# A nanobody against an RNA polymerase alpha subunit

The surface this nanobody covers is a patch of short helices and loops, where glutamates lie among nonpolar side chains. It belongs to the DNA-directed RNA polymerase subunit alpha of Planctomycetota, and the sequence used may be a single domain. All structures and effects on binding are computed estimates, untested by experiment.

Target sequence: MARTRIPLDQQWVAEQKKTRMLASAVAELELDVRTVNGLEEAGVLYVSELIELTRAELDRIPNFGSKSVERIIQVLGEHGLALRSSWSSPAR

Starting nanobody: EVQLVESGGGTVQPGGSLRLSCEVSGTDFRIFIAGWDRQAPGKQRELVATIFNNGFAFYADSVKGRFAISRDKDKNTVYLEMNNLKPEDTAVYYCDVKWRRRGGLAAQTSWGQGTQVTVSS

Predicted complex (target, then binder):
């Protein structure tokens, strides 16, 4: 008999970690203070808000350092998250 | 859920001006980023202007100096003043907002149905 660990249990734990990360403030991410301050000044306070931005929108946030956007993408990726990928074509 | 109502589009001659409005309504929401994008026939959708919660505005290079984005937080309305319009500005213009329900953790992006701007020579 193979006593297989239930994949649902492991998936459920992963989903709970993701949900907790989405609820986290951007200040809790491993980002430098300049990057966090730029996000907060723009009104992006939570990870759930941050992932609603596309790369192009993130590039527009003022007062970022030259590596802030890439670091944000990297940190999100480490938690299984990503920026919103692209614009959808309207209608169709 | 929020509803976006866009207005102000139309047909103008080159050099003319238009002012687009986007009124956002709903229950217990807060907009944290707003903007306008556009899509011309046969082209990909492109960002035109973005306004952040602190009032800072960003513009695409093709519209800098001619367009001005603003918002009225009391009325939850986003504006795009378009001056010195060119045929290349002909497109459907979409208002977009990133918002959060007050007390909620999830943020969302909503778009309007778009308003046609035509600059005819």
């Amino acid at each position: 008999m193979a006593r297989t660990r239930i994949p649902l249990d492991q998936q459920w734990v992963a989903e709970q970690k993701k949900t907790r990360m989405l609820a986290s403030a951007v200040a809790e991410l491993e980002l430098d203070v300049r990057t966090v301050n730029g996000l907060e000044e723009a009104g992006v306070l939570y990870v759930s808000e941050l992932i609603e931005l596309t790369r192009a929108e993130l590039d527009r946030i003022p007062n970022f350092g030259s590596k802030s956007v890439e670091r944000i993408i990297q940190v999100l990726g480490e938690h299984g998250l990503a920026l919103r990928s692209s614009w959808s074509s309207p209608a169709r | 859920e929020v509803q976006l109502v866009e207005s102000g589009g139309g047909t103008v001659q080159p050099g003319g001006s238009l002012r687009l409005s986007c009124e956002v309504s709903g229950t217990d929401f807060r907009i944290f980023i707003a903007g306008w994008d556009r899509q011309a026939p046969g082209k990909q959708r492109e960002l035109v202007a973005t306004i952040f919660n602190n009032g800072f505005a960003f513009y695409a290079d093709s519209v800098k100096g001619r367009f001005a984005i603003s918002r009225d937080k009391d009325k939850n309305t986003v504006y795009l003043e378009m001056n010195n319009l060119k045929p290349e500005d002909t497109a459907v213009y979409y208002c977009d907002v990133k918002w959060r329900r007050r007390g909620g953790l999830a943020a969302q992006t909503s778009w309007g149905q778009g308003t046609q701007v035509t600059v005819s020579s």

Numbering runs sequentially along each chain rather than following an antibody scheme. Every mutation is in the binder, and each step is compared with the parent sequence, the best design up to that point.

## The three binding loops

Do p.Phe56Ile in CDR2 and p.Leu105Phe and p.Gln108Arg in CDR3 together strengthen binding? No, predicted binding roughly matches that of the starting design, which remains the parent. In the variant, Ile56 rests on the target's Pro62, Phe105 lies against its Ala23 and Tyr46 with a backbone hydrogen bond to Ser48, and Arg108 only grazes the surface. The parent cannot be placed reliably on the target, so there are no earlier contacts to compare.

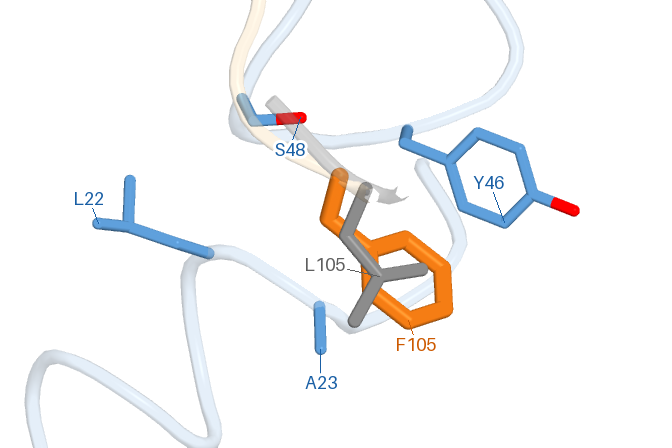
The p.Leu105Phe site near the target's Leu22, Ala23, Tyr46 and Ser48, with the old side chain gray, the new one orange and target residues blue. These views use one predicted model apiece and draw its polar contacts as dashes; the discussion ignores those that don't recur across predictions.

Does p.Phe32Ile in CDR1 tend to improve or spoil binding? It tends to spoil it in the prediction, and is dropped. A branched aliphatic side chain replaces a flat ring, but neither model is reliable enough for contacts to explain the loss.

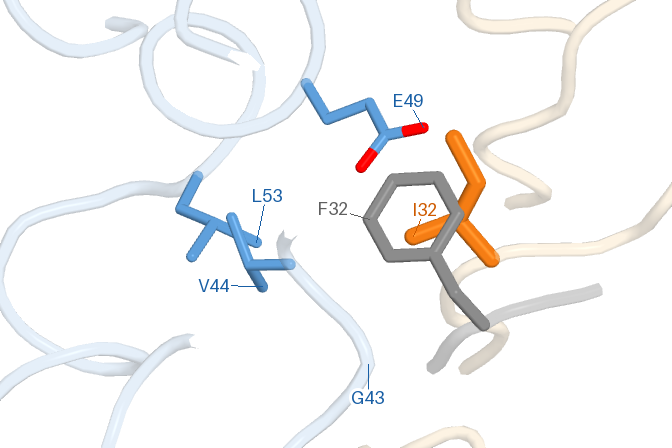
The p.Phe32Ile site with the target's Gly43, Val44, Glu49 and Leu53.

Would the CDR2 variant p.Phe52Tyr bind more weakly than the parent, or more strongly? Much more strongly, by prediction, and it becomes the parent. Where the placement was uncertain, Tyr52 now nestles against the target's Ala42 and Ile61 and hydrogen-bonds to the backbone of its Glu57. The only addition is a hydroxyl, which probably anchors a ring already suited to these nonpolar neighbors.

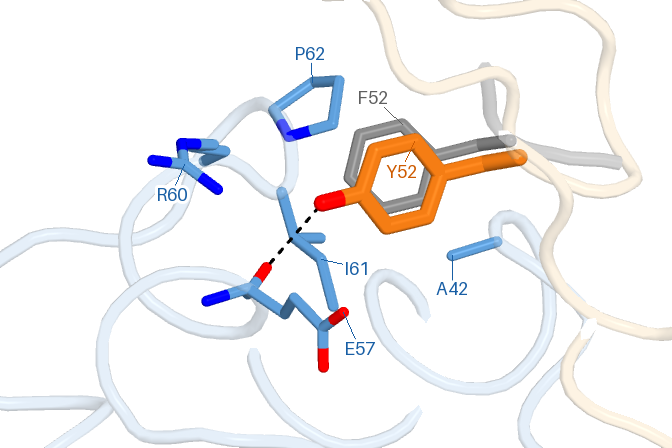
The p.Phe52Tyr site with the target's Ala42, Glu57, Arg60, Ile61 and Pro62.

## CDR3 beside the target's Ser48 and Glu52

Does p.Leu105Ile bring about stronger binding? No, modeled binding is about equal, so the parent stays. Leu105 brushes the target's Thr19, Leu22, Ala23 and Ser48, whereas isoleucine settles on Ala23 and makes a backbone hydrogen bond to Ser48. The closer contact brings no evident benefit.

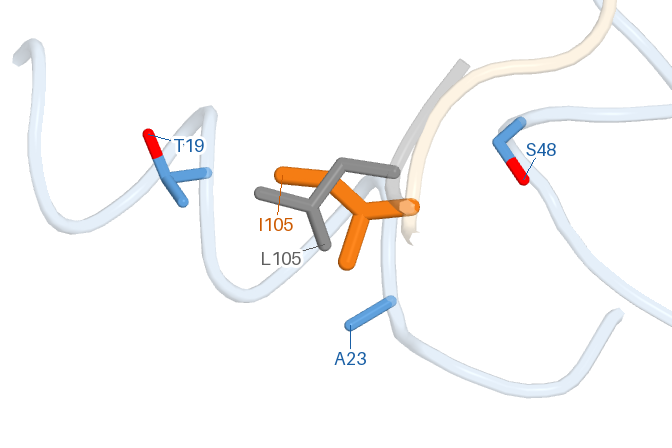
The p.Leu105Ile site with the target's Thr19, Ala23 and Ser48.

Is p.Ala107Tyr likely to help or harm binding? It is predicted to harm it greatly, and is set aside. Ala107 sits against the target's Glu52, while the tyrosine variant has no dependable placement. A space that suits a methyl group may be too tight for a ring.

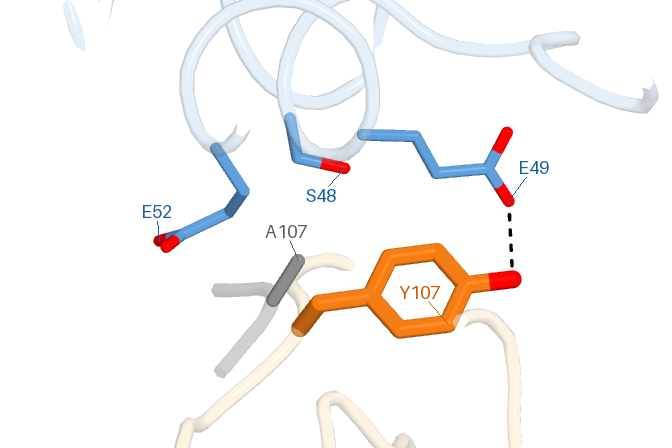
The p.Ala107Tyr site with the target's Ser48, Glu49 and Glu52.

## CDR2 and the neighboring loops

Would p.Asn53Tyr make binding weaker or stronger? Stronger, the model suggests, and the mutation joins the parent sequence. Both asparagine and tyrosine form a backbone-to-backbone hydrogen bond with the target's Ala42 and lie against its Gly43. The ring may cover the exposed glycine more fully, but the unchanged contacts do not establish a cause.

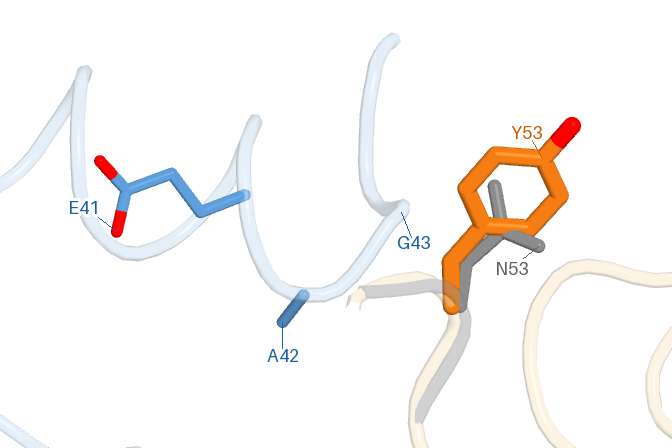
The p.Asn53Tyr site with the target's Glu41, Ala42 and Gly43.

Do p.Phe32Met, p.Tyr52Arg and p.Ala107Gly together strengthen binding? No, computed binding weakens sharply, and the parent is kept. In the parent, Phe32 covers the target's Gly43 and Glu49, Tyr52 holds its place by Ala42, Ile61 and Glu57, and Ala107 meets Glu49 and Glu52. The variant cannot be placed with confidence. It gives up two rings and a methyl group at once, so this step cannot apportion the blame.

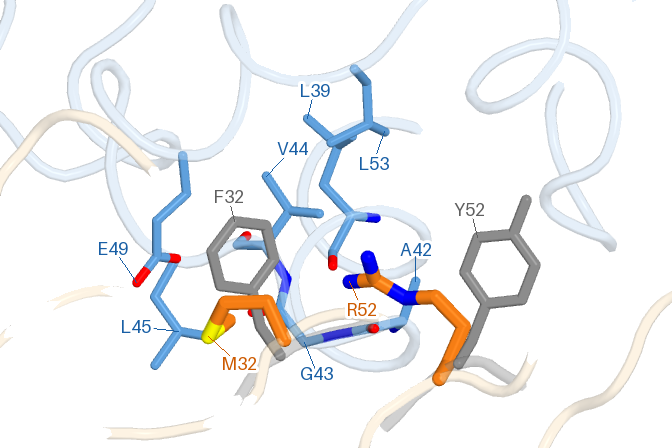
The p.Tyr52Arg and p.Phe32Met sites, with the variant laid onto the parent's pose, near the target's Ala42, Gly43, Glu49 and Leu53.

Does p.Ala106Ser in CDR3 tend to improve or spoil binding? It seems to do neither in the model, and is not retained. Both side chains merely skim the target's Ser48, so the added hydroxyl probably has little to engage.

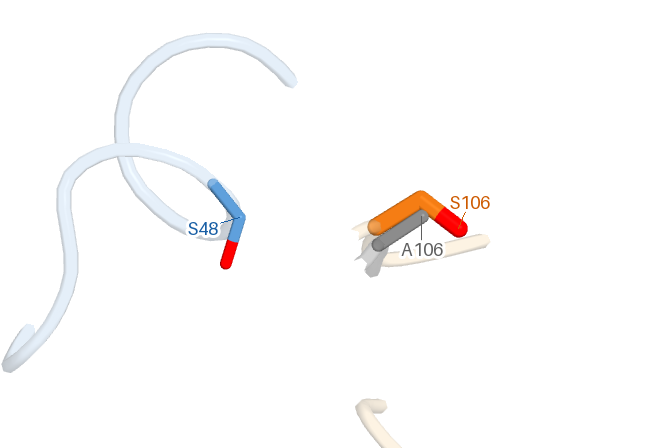
The p.Ala106Ser site with the target's Ser48.

Would the CDR2 variant p.Asn54Phe bind more weakly or more strongly? Far more weakly, by prediction, so Asn54 stays. Asparagine lies against the target's Glu41, and their backbones share a hydrogen bond. Phenylalanine contacts the target's Glu40 and Glu41 but loses that bond. A bulky nonpolar ring may be a poor neighbor for these carboxylates, and may also displace the loop.

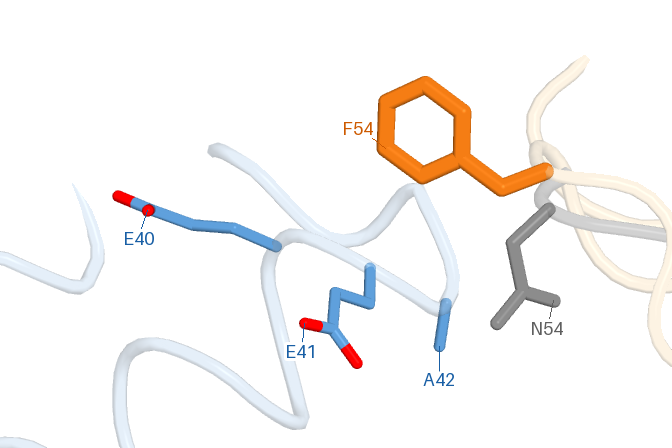
The p.Asn54Phe site with the target's Glu40, Glu41 and Ala42.

## The face around the target's Glu49 and Glu52

Does p.Ala107Gly on its own bring about stronger binding? No, predicted binding falls steeply, and the mutation is dropped. Alanine fits against the target's Glu49 and Glu52, while glycine scarcely reaches Ser48 and Glu52. The binder's Leu105 gains contact with the target's Ala23 and a backbone hydrogen bond to Ser48, without making up the loss. As tyrosine also fares badly, position 107 seems to need a small side chain that fills the gap, and glycine may loosen the loop too.

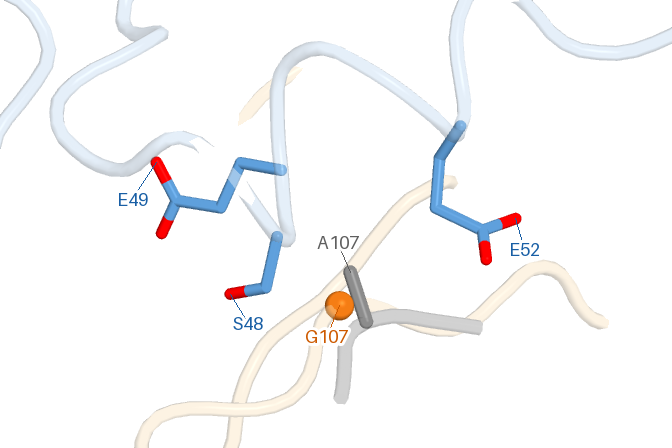
The p.Ala107Gly site with the target's Ser48, Glu49 and Glu52.

Are p.Arg30Tyr in CDR1 and p.Lys98Leu and p.Ala106His in CDR3 likely to help or harm binding together? They are expected to harm it severely, and none is kept. In the parent, Arg30 forms a salt bridge with the target's Glu49, hydrogen-bonds to the Gly43 backbone and leans on Leu45. Lys98 pairs with the target's Glu57, hydrogen-bonds to the Glu52 backbone and lies along Glu52 and Leu53, while Ala106 only skims Ser48. The variant has no reliable placement. Removing positive charges from an acidic face is a plausible cause, although no mutation here is tested alone.

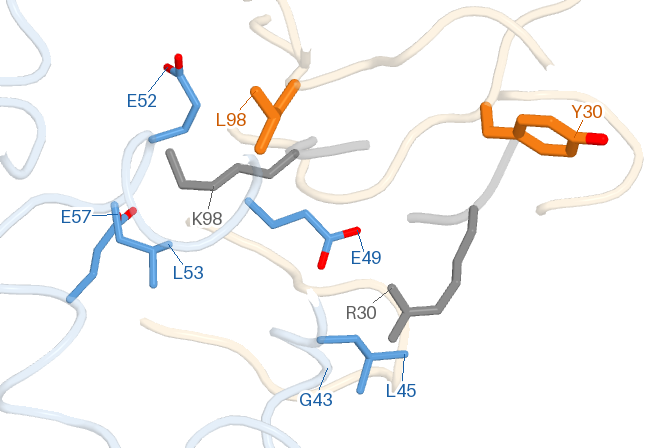
The p.Lys98Leu and p.Arg30Tyr sites with the target's Gly43, Leu45, Glu49, Glu52, Leu53 and Glu57.

## The edges of the interface

Would p.Phe58Tyr in CDR2 make binding weaker or stronger? Probably neither, as the predictions are roughly equal, and the parent stands. Either ring rests on the target's Arg60, and the hydroxyl finds no hydrogen-bond partner on the target. The binder's Leu105 again picks up the target's Ala23 and Ser48, to no clear effect.

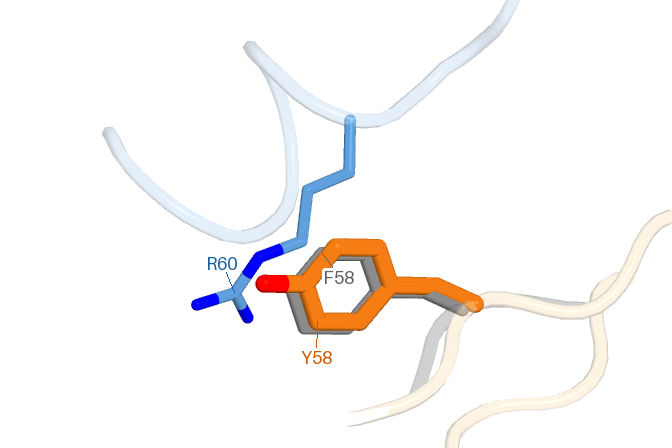
The p.Phe58Tyr site with the target's Arg60.

Does p.Leu105Ile strengthen binding now that the parent carries Tyr53? No, computed binding stays level, and leucine is retained. Leu105 contacts the target's Thr19, whereas isoleucine moves onto Leu22 and Ala23 and bonds through its backbone to Ser48. The binder's Arg45 also reaches the target's Ser89. This part of CDR3 appears able to shift with little consequence.

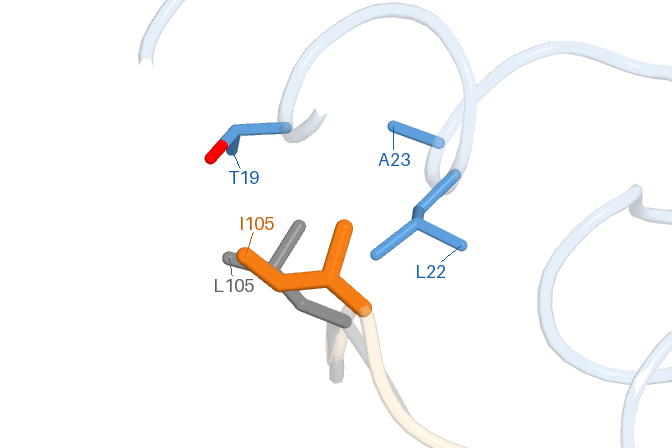
The p.Leu105Ile site with the target's Thr19, Leu22 and Ala23.

Does p.Gln108Met in CDR3 tend to improve or spoil binding? Apparently neither, in the model, so the parent is unchanged. Glutamine and methionine both only graze the target's Glu52, which probably explains why polarity matters little here.

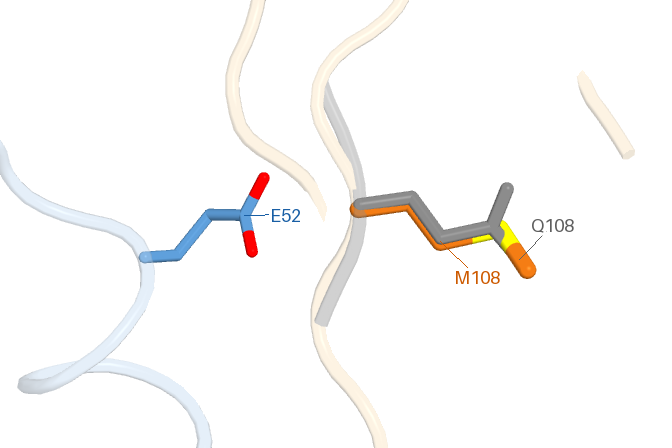
The p.Gln108Met site with the target's Glu52.

## Around the target's Glu57

Would the p.Tyr52Asp variant bind more weakly or more strongly? Much more weakly, by prediction, and Tyr52 stays. Aspartate still touches the target's Ala42 but loses Ile61 and the hydrogen bond to the Glu57 backbone. The backbone bond between the binder's Asn54 and the target's Glu41 also disappears. Aspartate is probably too short to span the site, and it brings negative charge to an acidic surface.

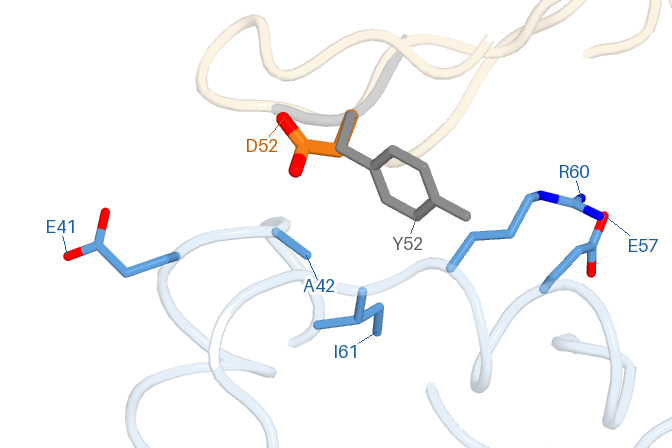
The p.Tyr52Asp site with the target's Glu41, Ala42, Glu57, Arg60 and Ile61.

Do p.Ile33Met in CDR1, p.Phe58Tyr in CDR2 and p.Arg100Ser in CDR3 together bring about stronger binding? Yes, predicted binding strengthens, and all three are carried forward. Met33 keeps isoleucine's contact with the target's Leu53 and extends to Glu57, while Tyr58 stays on Arg60. Ser100 trades arginine's salt bridge with the target's Glu49 for a hydrogen bond and gives up contact with Tyr46.

Elsewhere, the binder's Gly104 gains a backbone hydrogen bond to the target's Ser48, Ala107 meets that same serine, and Trp111 reaches the target's Ser88. Tyr52 loses the target's Ala42, Ala107 loses Glu52, and Asn54 loses its backbone bond to Glu41, so those contacts are evidently not indispensable. Since p.Phe58Tyr alone changes little, the gain probably involves Met33, Ser100 or the combination.

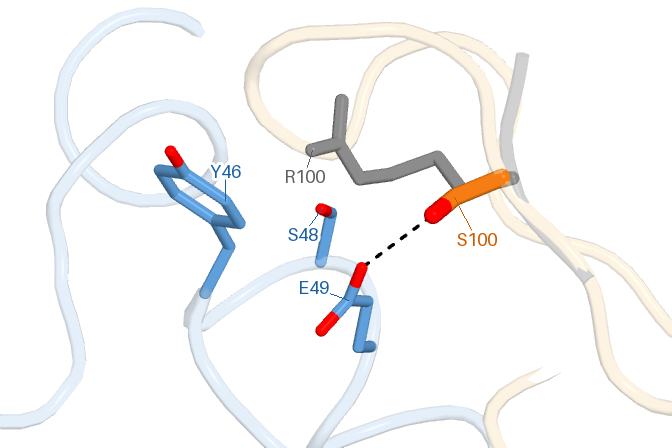
The p.Arg100Ser site with the target's Tyr46, Ser48 and Glu49.

## The complex as a whole

The best design carries p.Ile33Met, p.Phe52Tyr, p.Asn53Tyr, p.Phe58Tyr and p.Arg100Ser. It has a confidently modeled interface and is predicted to bind far better than the starting nanobody.

Final nanobody: EVQLVESGGGTVQPGGSLRLSCEVSGTDFRIFMAGWDRQAPGKQRELVATIYYNGFAYYADSVKGRFAISRDKDKNTVYLEMNNLKPEDTAVYYCDVKWSRRGGLAAQTSWGQGTQVTVSS

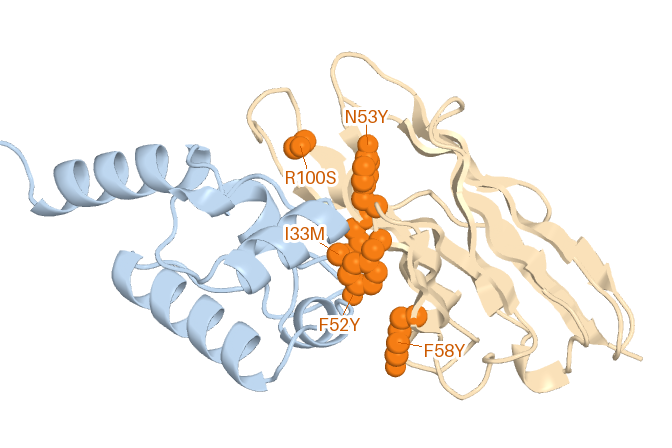
The whole final complex, with the target pale blue, the binder pale orange and side chains that differ from the start as orange spheres.

## What this target wants

The predictions most clearly favor tyrosine at binder position 52, with its ring on the target's Ile61 and a hydrogen bond to the Glu57 backbone. They also favor tyrosine at 53, over the target's Gly43, and alanine at 107, beside its Ser48 and Glu49. Asparagine is preferred to phenylalanine at 54, and phenylalanine to isoleucine at 32.

The models pair the binder's Arg30 and Lys98 with the target's Glu49 and Glu57, and support Met33 and Ser100, though the evidence for all four comes from combined mutations. The binder's Asp37, Arg45 and Leu47 meet the target's Trp87, and Trp111 covers its Ser88 to Pro90, but these framework positions are never varied. Positions 58, 105, 106 and 108 tolerate the modest changes tried singly.

The predictions argue against aspartate at 52, a large nonpolar ring at 54, either glycine or bulk at 107 and, less certainly, removing the positive charges at 30 and 98.